# Side-chain swaps in a minibinder against a DUF4365 domain protein

The target was a DUF4365 domain-containing protein from Nostocales.

Target sequence: MSLNTQKEDFSYAYVYAVTATAGYSLQAATRRLDDSGIDATITVPGKLNSKRLPRFDVQIKSTSQDVLKETLIKYRLSTKNYDELREDDPFVPQLLIVVLVPEAVSDWLSQTEESLCLFRCGYWLSLRGQPAVDNKTSITVEIKRQNIFSPDALKTIMSRIAVGESL

Starting binder sequence: MSKREKELYELAREMEEETERVKDADEMLKLVVEYMWYLKKYYSLRKTPAFKAAKRALEEMAERYEELAEQ

Backbone model:
């Protein structure tokens, strides 16, 4: 298994931990669905504000590069993924999650009897409605550092989806 | 009717069969998401009767989930 694959698997663990803590379901797509750009779907397993099974699709990216700036994360996203995520009329809402992971695997996780700490942090972004670009292979997207993908953020995201608010 | 429209009607039939067969809430929830992923592949046809029939079958599956989850 490549280090890139191992890092991606670790980033799913981060997203799963946040999702489970919020009380929501996460379902990871199989490799047969890679053509759709969907990595997973997060669902409220019930009603929220009269909306049955509010849910959204995610693309989950990981990076060990120095993308964290003073107020922003600058992440280089493929044009294919950008075009998928910017769709203005998606079947369900779509989000990008970028998980920052240390370079050394030994720094990914700290385990004691009291706690398990996953390093470092995931951030979320909606690209819905963003304009088409002429870029050939990639575009740098900017994610606000305040957009931490936390259980509280996830609950807020789902509340907005349930009432049809844009993110 | 195109090949893809026929496939959508077949997906609708499959969803109807699974909605009746499945009795476990957790399994039903997984199926709702999986069939949504299948339907997304046909989203260019979203205005057709075939797509609307498949979407209605998915909504009925979601309704069945709620019934199972309340048991």
């Amino acid at each position: 298994m490549s280090l890139n694959t191992q890092k991606e698997d670790f980033s799913y663990a981060y997203v799963y931990a946040v999702t489970a803590t919020a009380g929501y379901s996460l379902q990871a797509a199989t490799r047969r669905l890679d053509d759709s750009g969907i990595d997973a779907t997060i669902t409220v397993p019930g009603k929220l504000n009269s909306k049955r099974l509010p849910r959204f699709d995610v693309q989950i990216k990981s990076t060990s590069q120095d993308v964290l700036k003073e107020t922003l994360i600058k992440y280089r996203l493929s044009t294919k993924n950008y075009d998928e995520l910017r769709e203005d009329d998606p079947f369900v809402p779509q989000l990008l999650i970028v998980v920052l992971v240390p370079e050394a695997v030994s720094d990914w996780l700290s385990q004691t009897e009291e706690s398990l700490c996953l390093f470092r942090c995931g951030y979320w972004l909606s690209l819905r409605g963003q304009p088409a670009v002429d870029n050939k292979t990639s575009i740098t997207v900017e994610i606000k550092r305040q957009n931490i993908f936390s259980p509280d953020a996830l609950k807020t995201i789902m509340s907005r989806i349930a009432v049809g608010e844009s993110l | 009717m195109s090949k893809r429209e026929k496939e959508l009607y077949e997906l609708a039939r499959e969803m109807e069969e699974e909605t009746e067969r499945v009795k476990d809430a957790d399994e039903m929830l997984k199926l709702v998401v999986e069939y949504m992923w299948y339907l997304k592949k046909y989203y260019s046809l979203r205005k057709t009767p075939a797509f609307k029939a498949a979407k209605r079958a998915l909504e009925e599956m979601a309704e069945r989930y709620e019934e199972l989850a309340e048991q």

All structures and binding effects described here were predicted by computation, not measured.

## K30P/F51Y/K55R

Adding K30P/F51Y/K55R to the binder was predicted to make binding far weaker. Binder Lys30 had hydrogen-bonded through its backbone to target Gln27, while Phe51 and, marginally, Lys55 had touched target Phe91. The variant could not be placed reliably. Proline may have distorted helix 2, but no swap was tested alone.

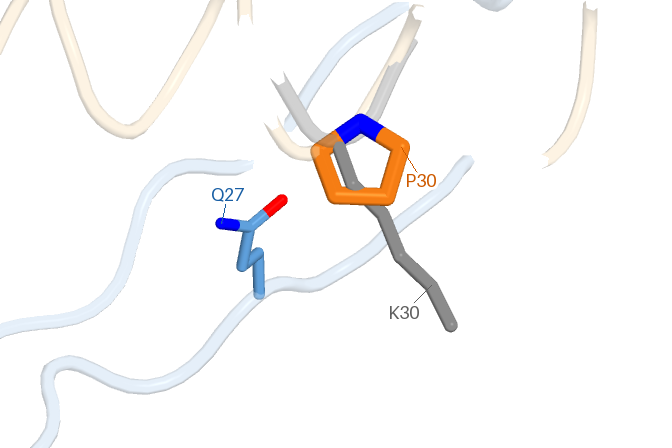
K30P beside target Gln27, with the old side chain gray, the new one orange and target residues blue. In every panel, a dashed line is a polar contact in that particular model; only those that persist from model to model count as bonds in the text.

## E66F

E66F left the binder's predicted hold about as it was. In helix 3, Glu66 had formed a salt bridge with target Arg52 and touched Lys47. Phenylalanine spread across the target loop at Gly46, Lys47, Arg52 and Leu53, perhaps making up in packing for the lost charge pair.

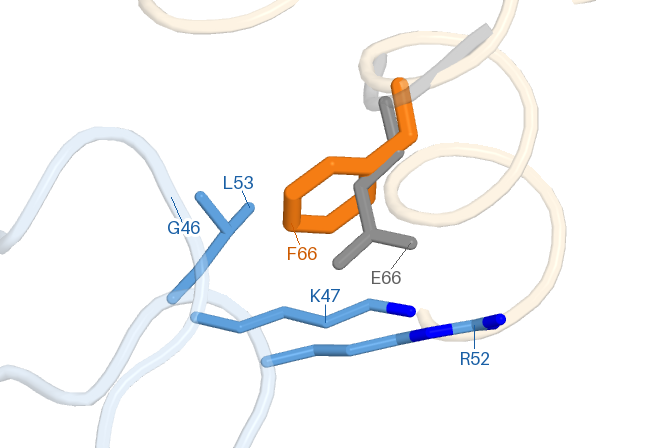
E66F with target Gly46, Lys47, Arg52 and Leu53.

## L39W

The computed effect of L39W on binding was severely detrimental. Leu39, in binder helix 2, had rested against target Phe91, and with tryptophan no dependable complex emerged. The larger ring probably did not fit there.

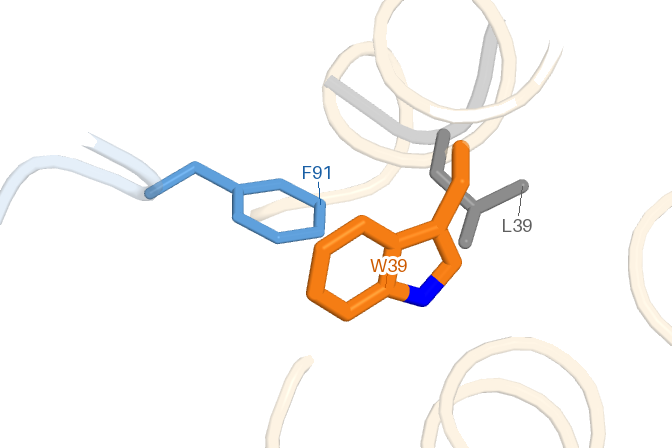
L39W near target Phe91, with the variant laid onto the earlier design's pose.

## E34N/W37Y/E66Y

E34N/W37Y/E66Y was judged likely to be very harmful to binding. Binder Trp37 had covered target Gln27, Ala28, Ala29 and Leu33 and hydrogen-bonded to Thr41, whereas Glu34 only grazed Gln27. The variant's placement was uncertain. Losing the broad indole ring was a plausible cause, though the Glu66 salt bridge was also removed.

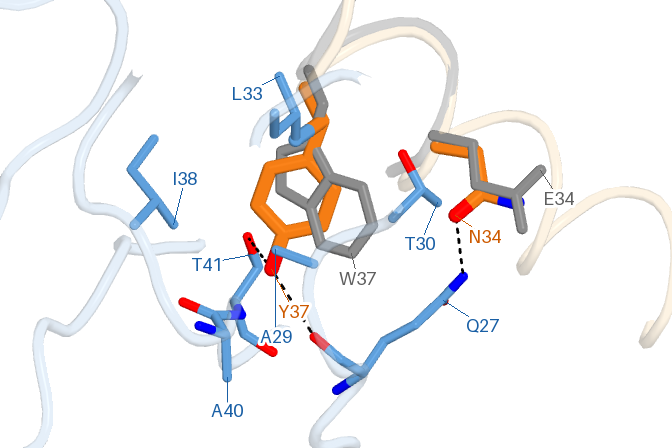
W37Y and E34N near target Gln27, Ala29, Leu33 and Thr41.

## M36Q

Introducing M36Q was expected to make binding far tighter. In helix 2, Met36 had lain against target Thr41, Arg55, Phe91 and Val92. Glutamine kept all but the Thr41 contact and hydrogen-bonded to Arg55 and Asp57, while binder Lys40 gained a hydrogen bond to target Gln94. An amide both donates and accepts hydrogen bonds, which probably suited this partly charged site. The variant became the working design.

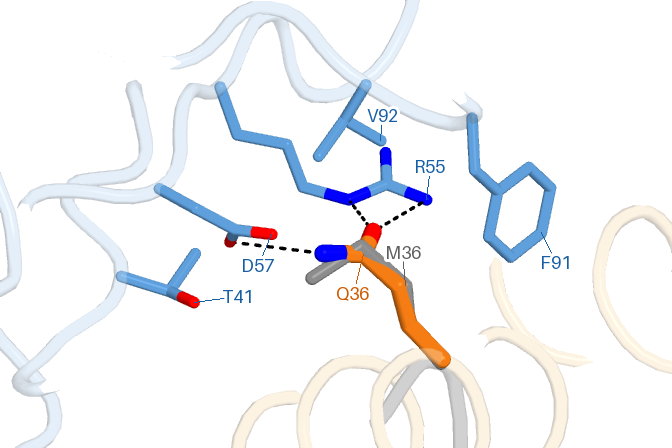
M36Q with target Thr41, Arg55, Asp57, Phe91 and Val92.

## K30N

K30N left the modelled grip essentially that of the working design. Like lysine, asparagine touched target Gln27 and kept the backbone hydrogen bond, an interaction that needs no particular side chain.

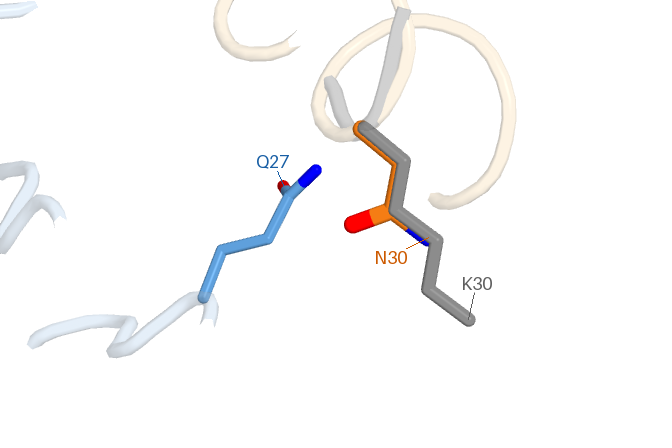
K30N beside target Gln27.

## R46H

The predicted effect of R46H on binding was detrimental. From a binder loop, Arg46 had made a salt bridge with target Asp89. Histidine, shorter and mostly uncharged, only brushed that residue, so the lost charge pair was the likely cost.

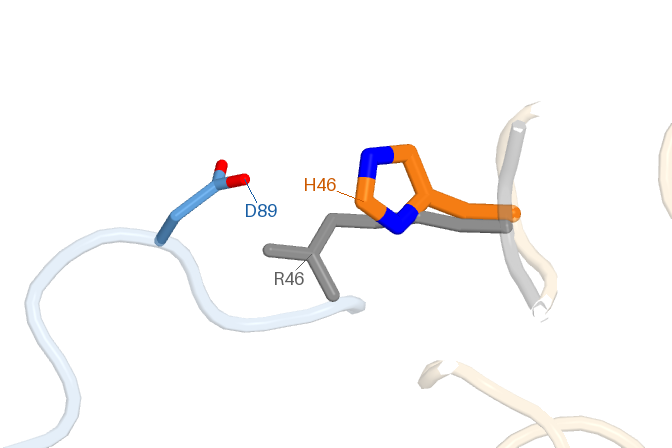
R46H beside target Asp89.

## E34P/R46L/E63A

E34P/R46L/E63A appeared likely to damage binding badly. The swaps put a proline into helix 2 and removed the salt bridges from binder Arg46 to target Asp89 and from binder Glu63 to target Arg52. No trustworthy binding mode remained, and the causes could not be separated.

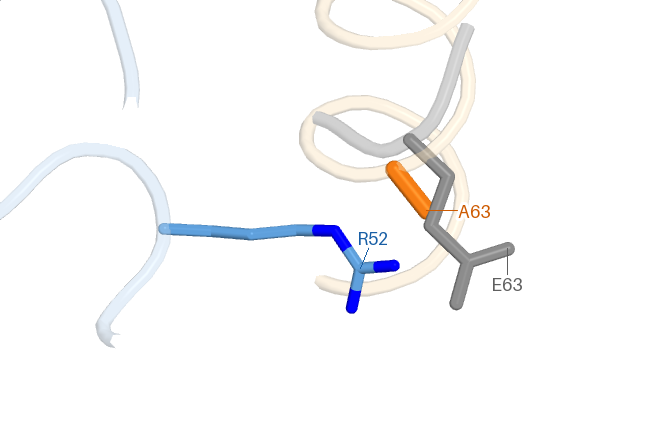
E63A beside target Arg52.

## E63M

Adding E63M was predicted to make little difference to binding. Methionine in helix 3 still leaned on target Arg52 but could not form the glutamate's salt bridge. That charge pair therefore seemed more dispensable than the one to Asp89.

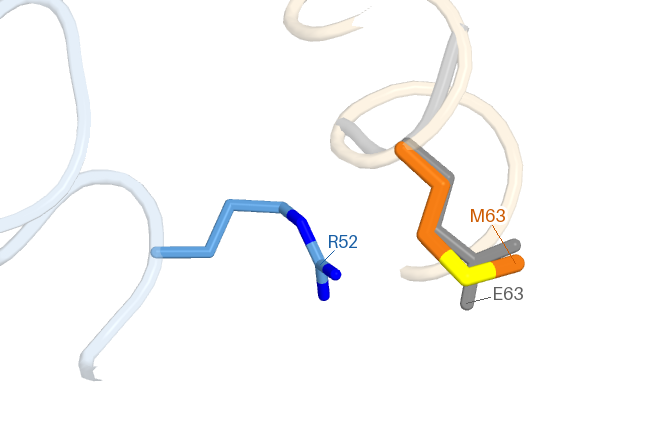
E63M beside target Arg52.

## Y43E

Y43E left the computed hold far looser. The binder's loop residue Tyr43 had lain against target Pro90 and Phe91 and hydrogen-bonded to the Asp89 backbone. Glutamate bonded to the Phe91 backbone instead but lost the ring packing, and binder Gln36 and Lys40 both lost their polar links to target Asp57. The aromatic ring may have steadied this whole region.

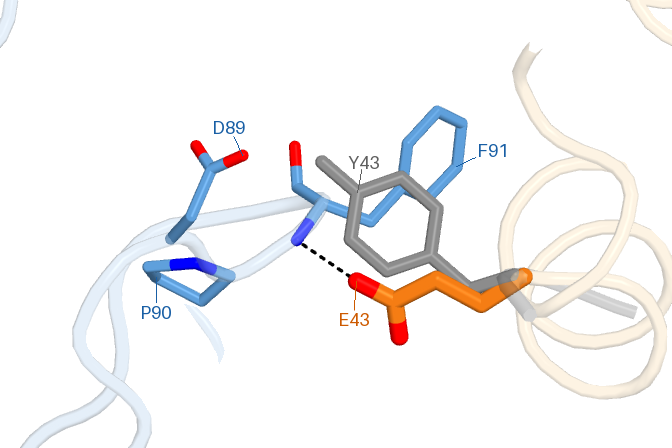
Y43E with target Asp89, Pro90 and Phe91.

## K30R/A62I/E66Q

The modelled effect of K30R/A62I/E66Q on binding was roughly neutral. Binder Arg30 preserved the contacts with target Gln27, and Ile62 reached target Leu53 where alanine had touched Arg52. Gln66 only skimmed the target loop, and the salt bridges from binder positions 63 and 66 to Arg52 disappeared. Gains and losses may have cancelled.

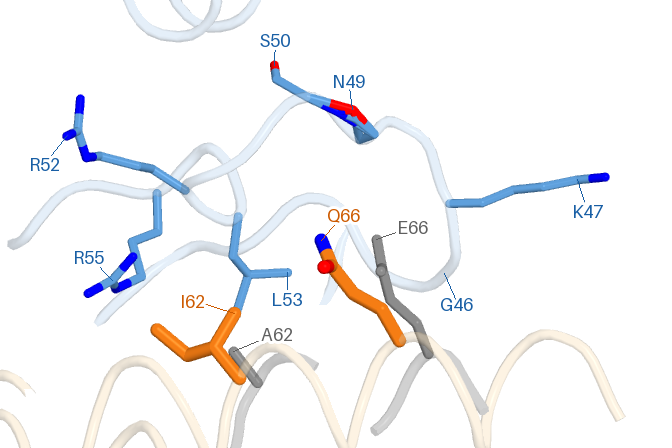
E66Q and A62I near target Asn49, Ser50, Arg52 and Leu53.

## E16R/L58Y/E60A

E16R/L58Y/E60A was predicted to be strongly detrimental to binding. Binder positions 16 and 60 had no stable target contact before or after. In helix 3, Tyr58 hydrogen-bonded to target Arg55, which leucine had scarcely reached, but binder Phe51 lost target Phe91, and Ala62 and Glu63 lost packing against Arg52. The bulkier ring may have displaced the helix, although the other swaps could have affected the fold.

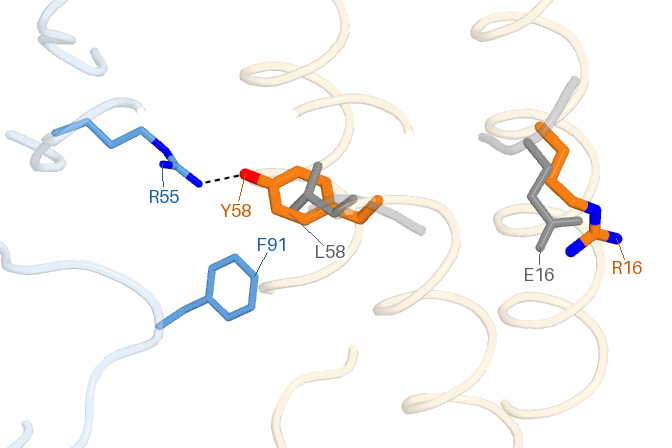
L58Y and E16R, shown with target Arg55 and Phe91.

## L29P/L58F/E59D

Adding L29P/L58F/E59D was expected to make binding much weaker. Binder Pro29 still touched target Leu53, Phe58 gained firmer contact with target Phe91, and position 59 stayed clear of the target. Binder Glu63 lost Arg52, but the contacts hardly explained so large a drop. Helix strain from proline or crowding at position 58 may have contributed.

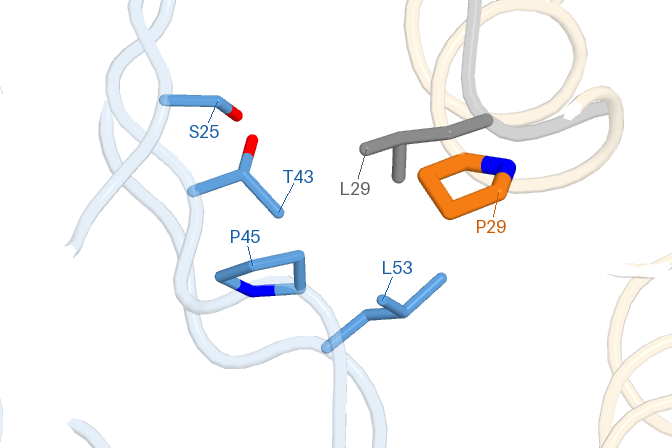
L29P near target Ser25, Thr43, Pro45 and Leu53.

## K30R/A62I/E66F

K30R/A62I/E66F left the predicted hold tighter, and the variant became the working design. Binder Arg30 kept the Gln27 contacts, Ile62 met both target Arg52 and Leu53, and Phe66 covered Gly46, Lys47, Arg52 and Leu53. Binder Glu63 lost its link to Arg52, which now paired with Glu59.

The variant differed from K30R/A62I/E66Q only at position 66, so phenylalanine outperformed glutamine in this setting. Because E66F alone had been neutral in the starting binder, the ring probably needed support, plausibly from neighboring Ile62.

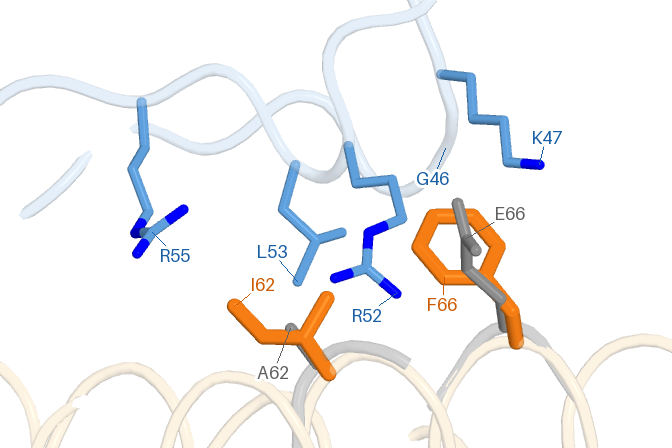
E66F and A62I with target Gly46, Lys47, Arg52 and Leu53.

## L29Y/V33I/Q36M

The computed effect of L29Y/V33I/Q36M on binding was highly unfavorable. Binder Tyr29 added a hydrogen bond to target Ser25, and Ile33 traded target Thr41 for Thr43. Met36 lost the hydrogen bond to Arg55 and the contacts with Phe91 and Val92. Binder Arg30 also left Gln27, and Trp37 lost its bond to Thr41. Undoing M36Q probably mattered, though the larger neighbors may also have shifted helix 2.

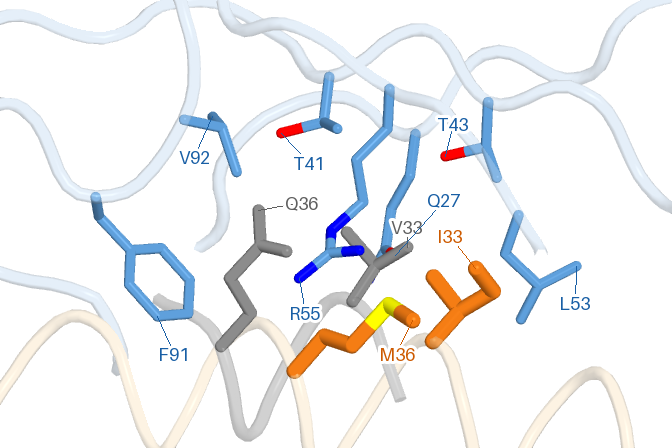
Q36M and V33I near target Gln27, Thr41, Thr43, Arg55 and Phe91.

## E34L/Q36E/E59D

E34L/Q36E/E59D was judged likely to harm binding. Binder Glu36 formed a salt bridge with target Arg55 but lost Val92, and Lys40 lost its bond to target Gln94. The shorter Asp59 gave up the salt bridge to Arg52, while position 34 remained peripheral. A carboxylate near target Asp57 may have been less welcome than an amide, but that swap was not isolated.

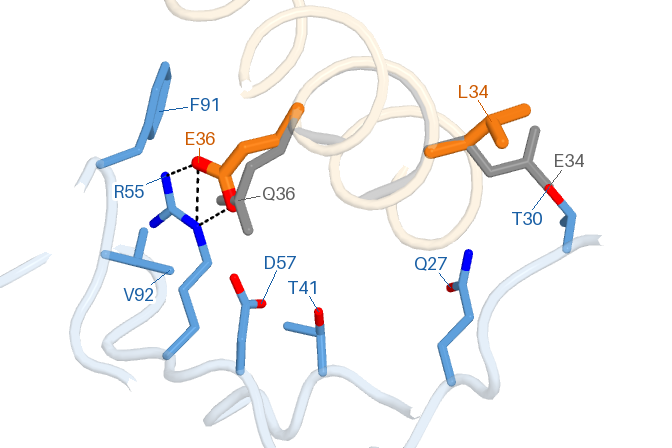
Q36E and E34L near target Gln27, Arg55, Asp57, Phe91 and Val92.

## L29Y/V32D/R46E

Adding L29Y/V32D/R46E was predicted to make binding far weaker. Binder Tyr29 again bonded to target Ser25, and Asp32, replacing a valine that grazed Leu53, paired with Arg55. However, Glu46 replaced the salt bridge to target Asp89 with like charges, and binder Tyr65 lost its packing against Pro45. Repulsion was a plausible contributor, consistent with R46H.

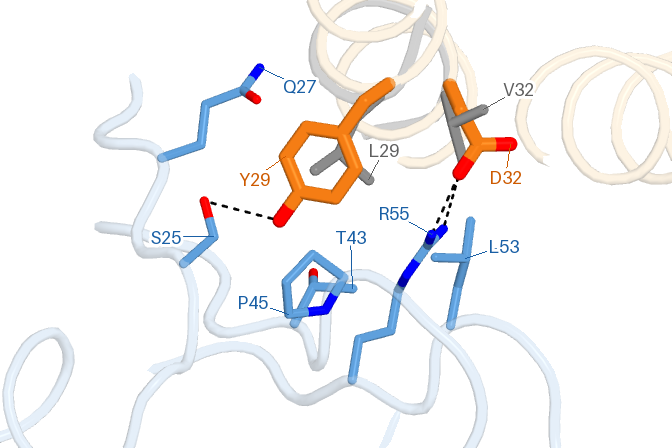
L29Y and V32D near target Ser25, Pro45, Leu53 and Arg55.

## R30Q

R30Q left the expected hold about unchanged. Glutamine retained the packing and backbone hydrogen bond with target Gln27, again suggesting that binder position 30 needed no positive charge. The working design kept Arg30.

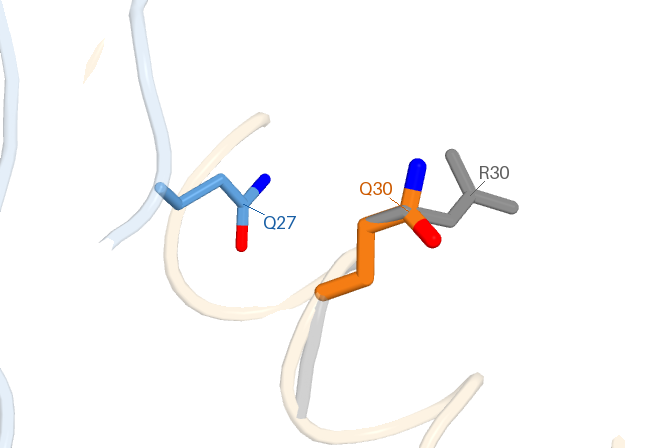
R30Q beside target Gln27.

## The resulting design

The best design carried K30R/M36Q/A62I/E66F. It had a confidently modelled interface and was predicted to bind far better than the starting binder.

Final binder sequence: MSKREKELYELAREMEEETERVKDADEMLRLVVEYQWYLKKYYSLRKTPAFKAAKRALEEMIERYFELAEQ

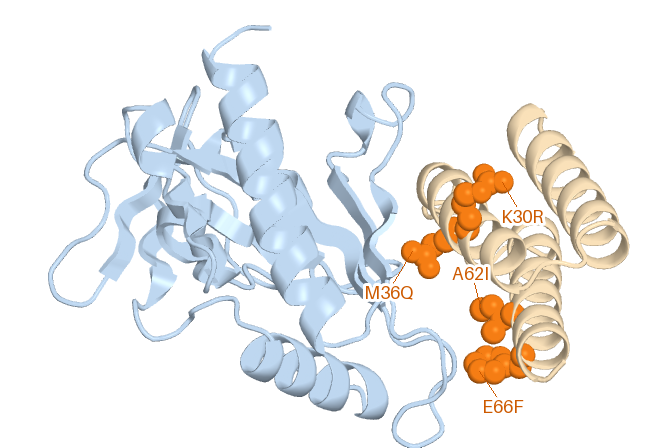
The whole final complex, with the target pale blue, the binder pale orange and side chains that differ from the start as orange spheres.

## What the target wants from a binder

The predictions favored a neutral amide at binder position 36, hydrogen-bonding to target Arg55 beside Phe91 and Val92. Around the target's Asp89 to Phe91 loop, they favored a compact hydrophobic residue at 39, an aromatic ring at 43 and arginine at 46. Binder Trp37 against target Gln27 and Thr41, and Lys40 against Asp57 and Gln94, also lay at the heart of the interface, though neither was swapped alone.

At the target loop around Arg52 and Leu53, the predictions favored binder Ile62 and Phe66 together, alongside Leu29 and Tyr65. Binder position 30 accepted several polar side chains, and position 63 did not need its charge.

The models argued against tryptophan at 39, glutamate at 43 and loss of the positive charge at 46. Prolines in helix 2, tyrosine at 29 and aromatic residues at 58 appeared only in combinations that fared poorly, so the case against each was less certain.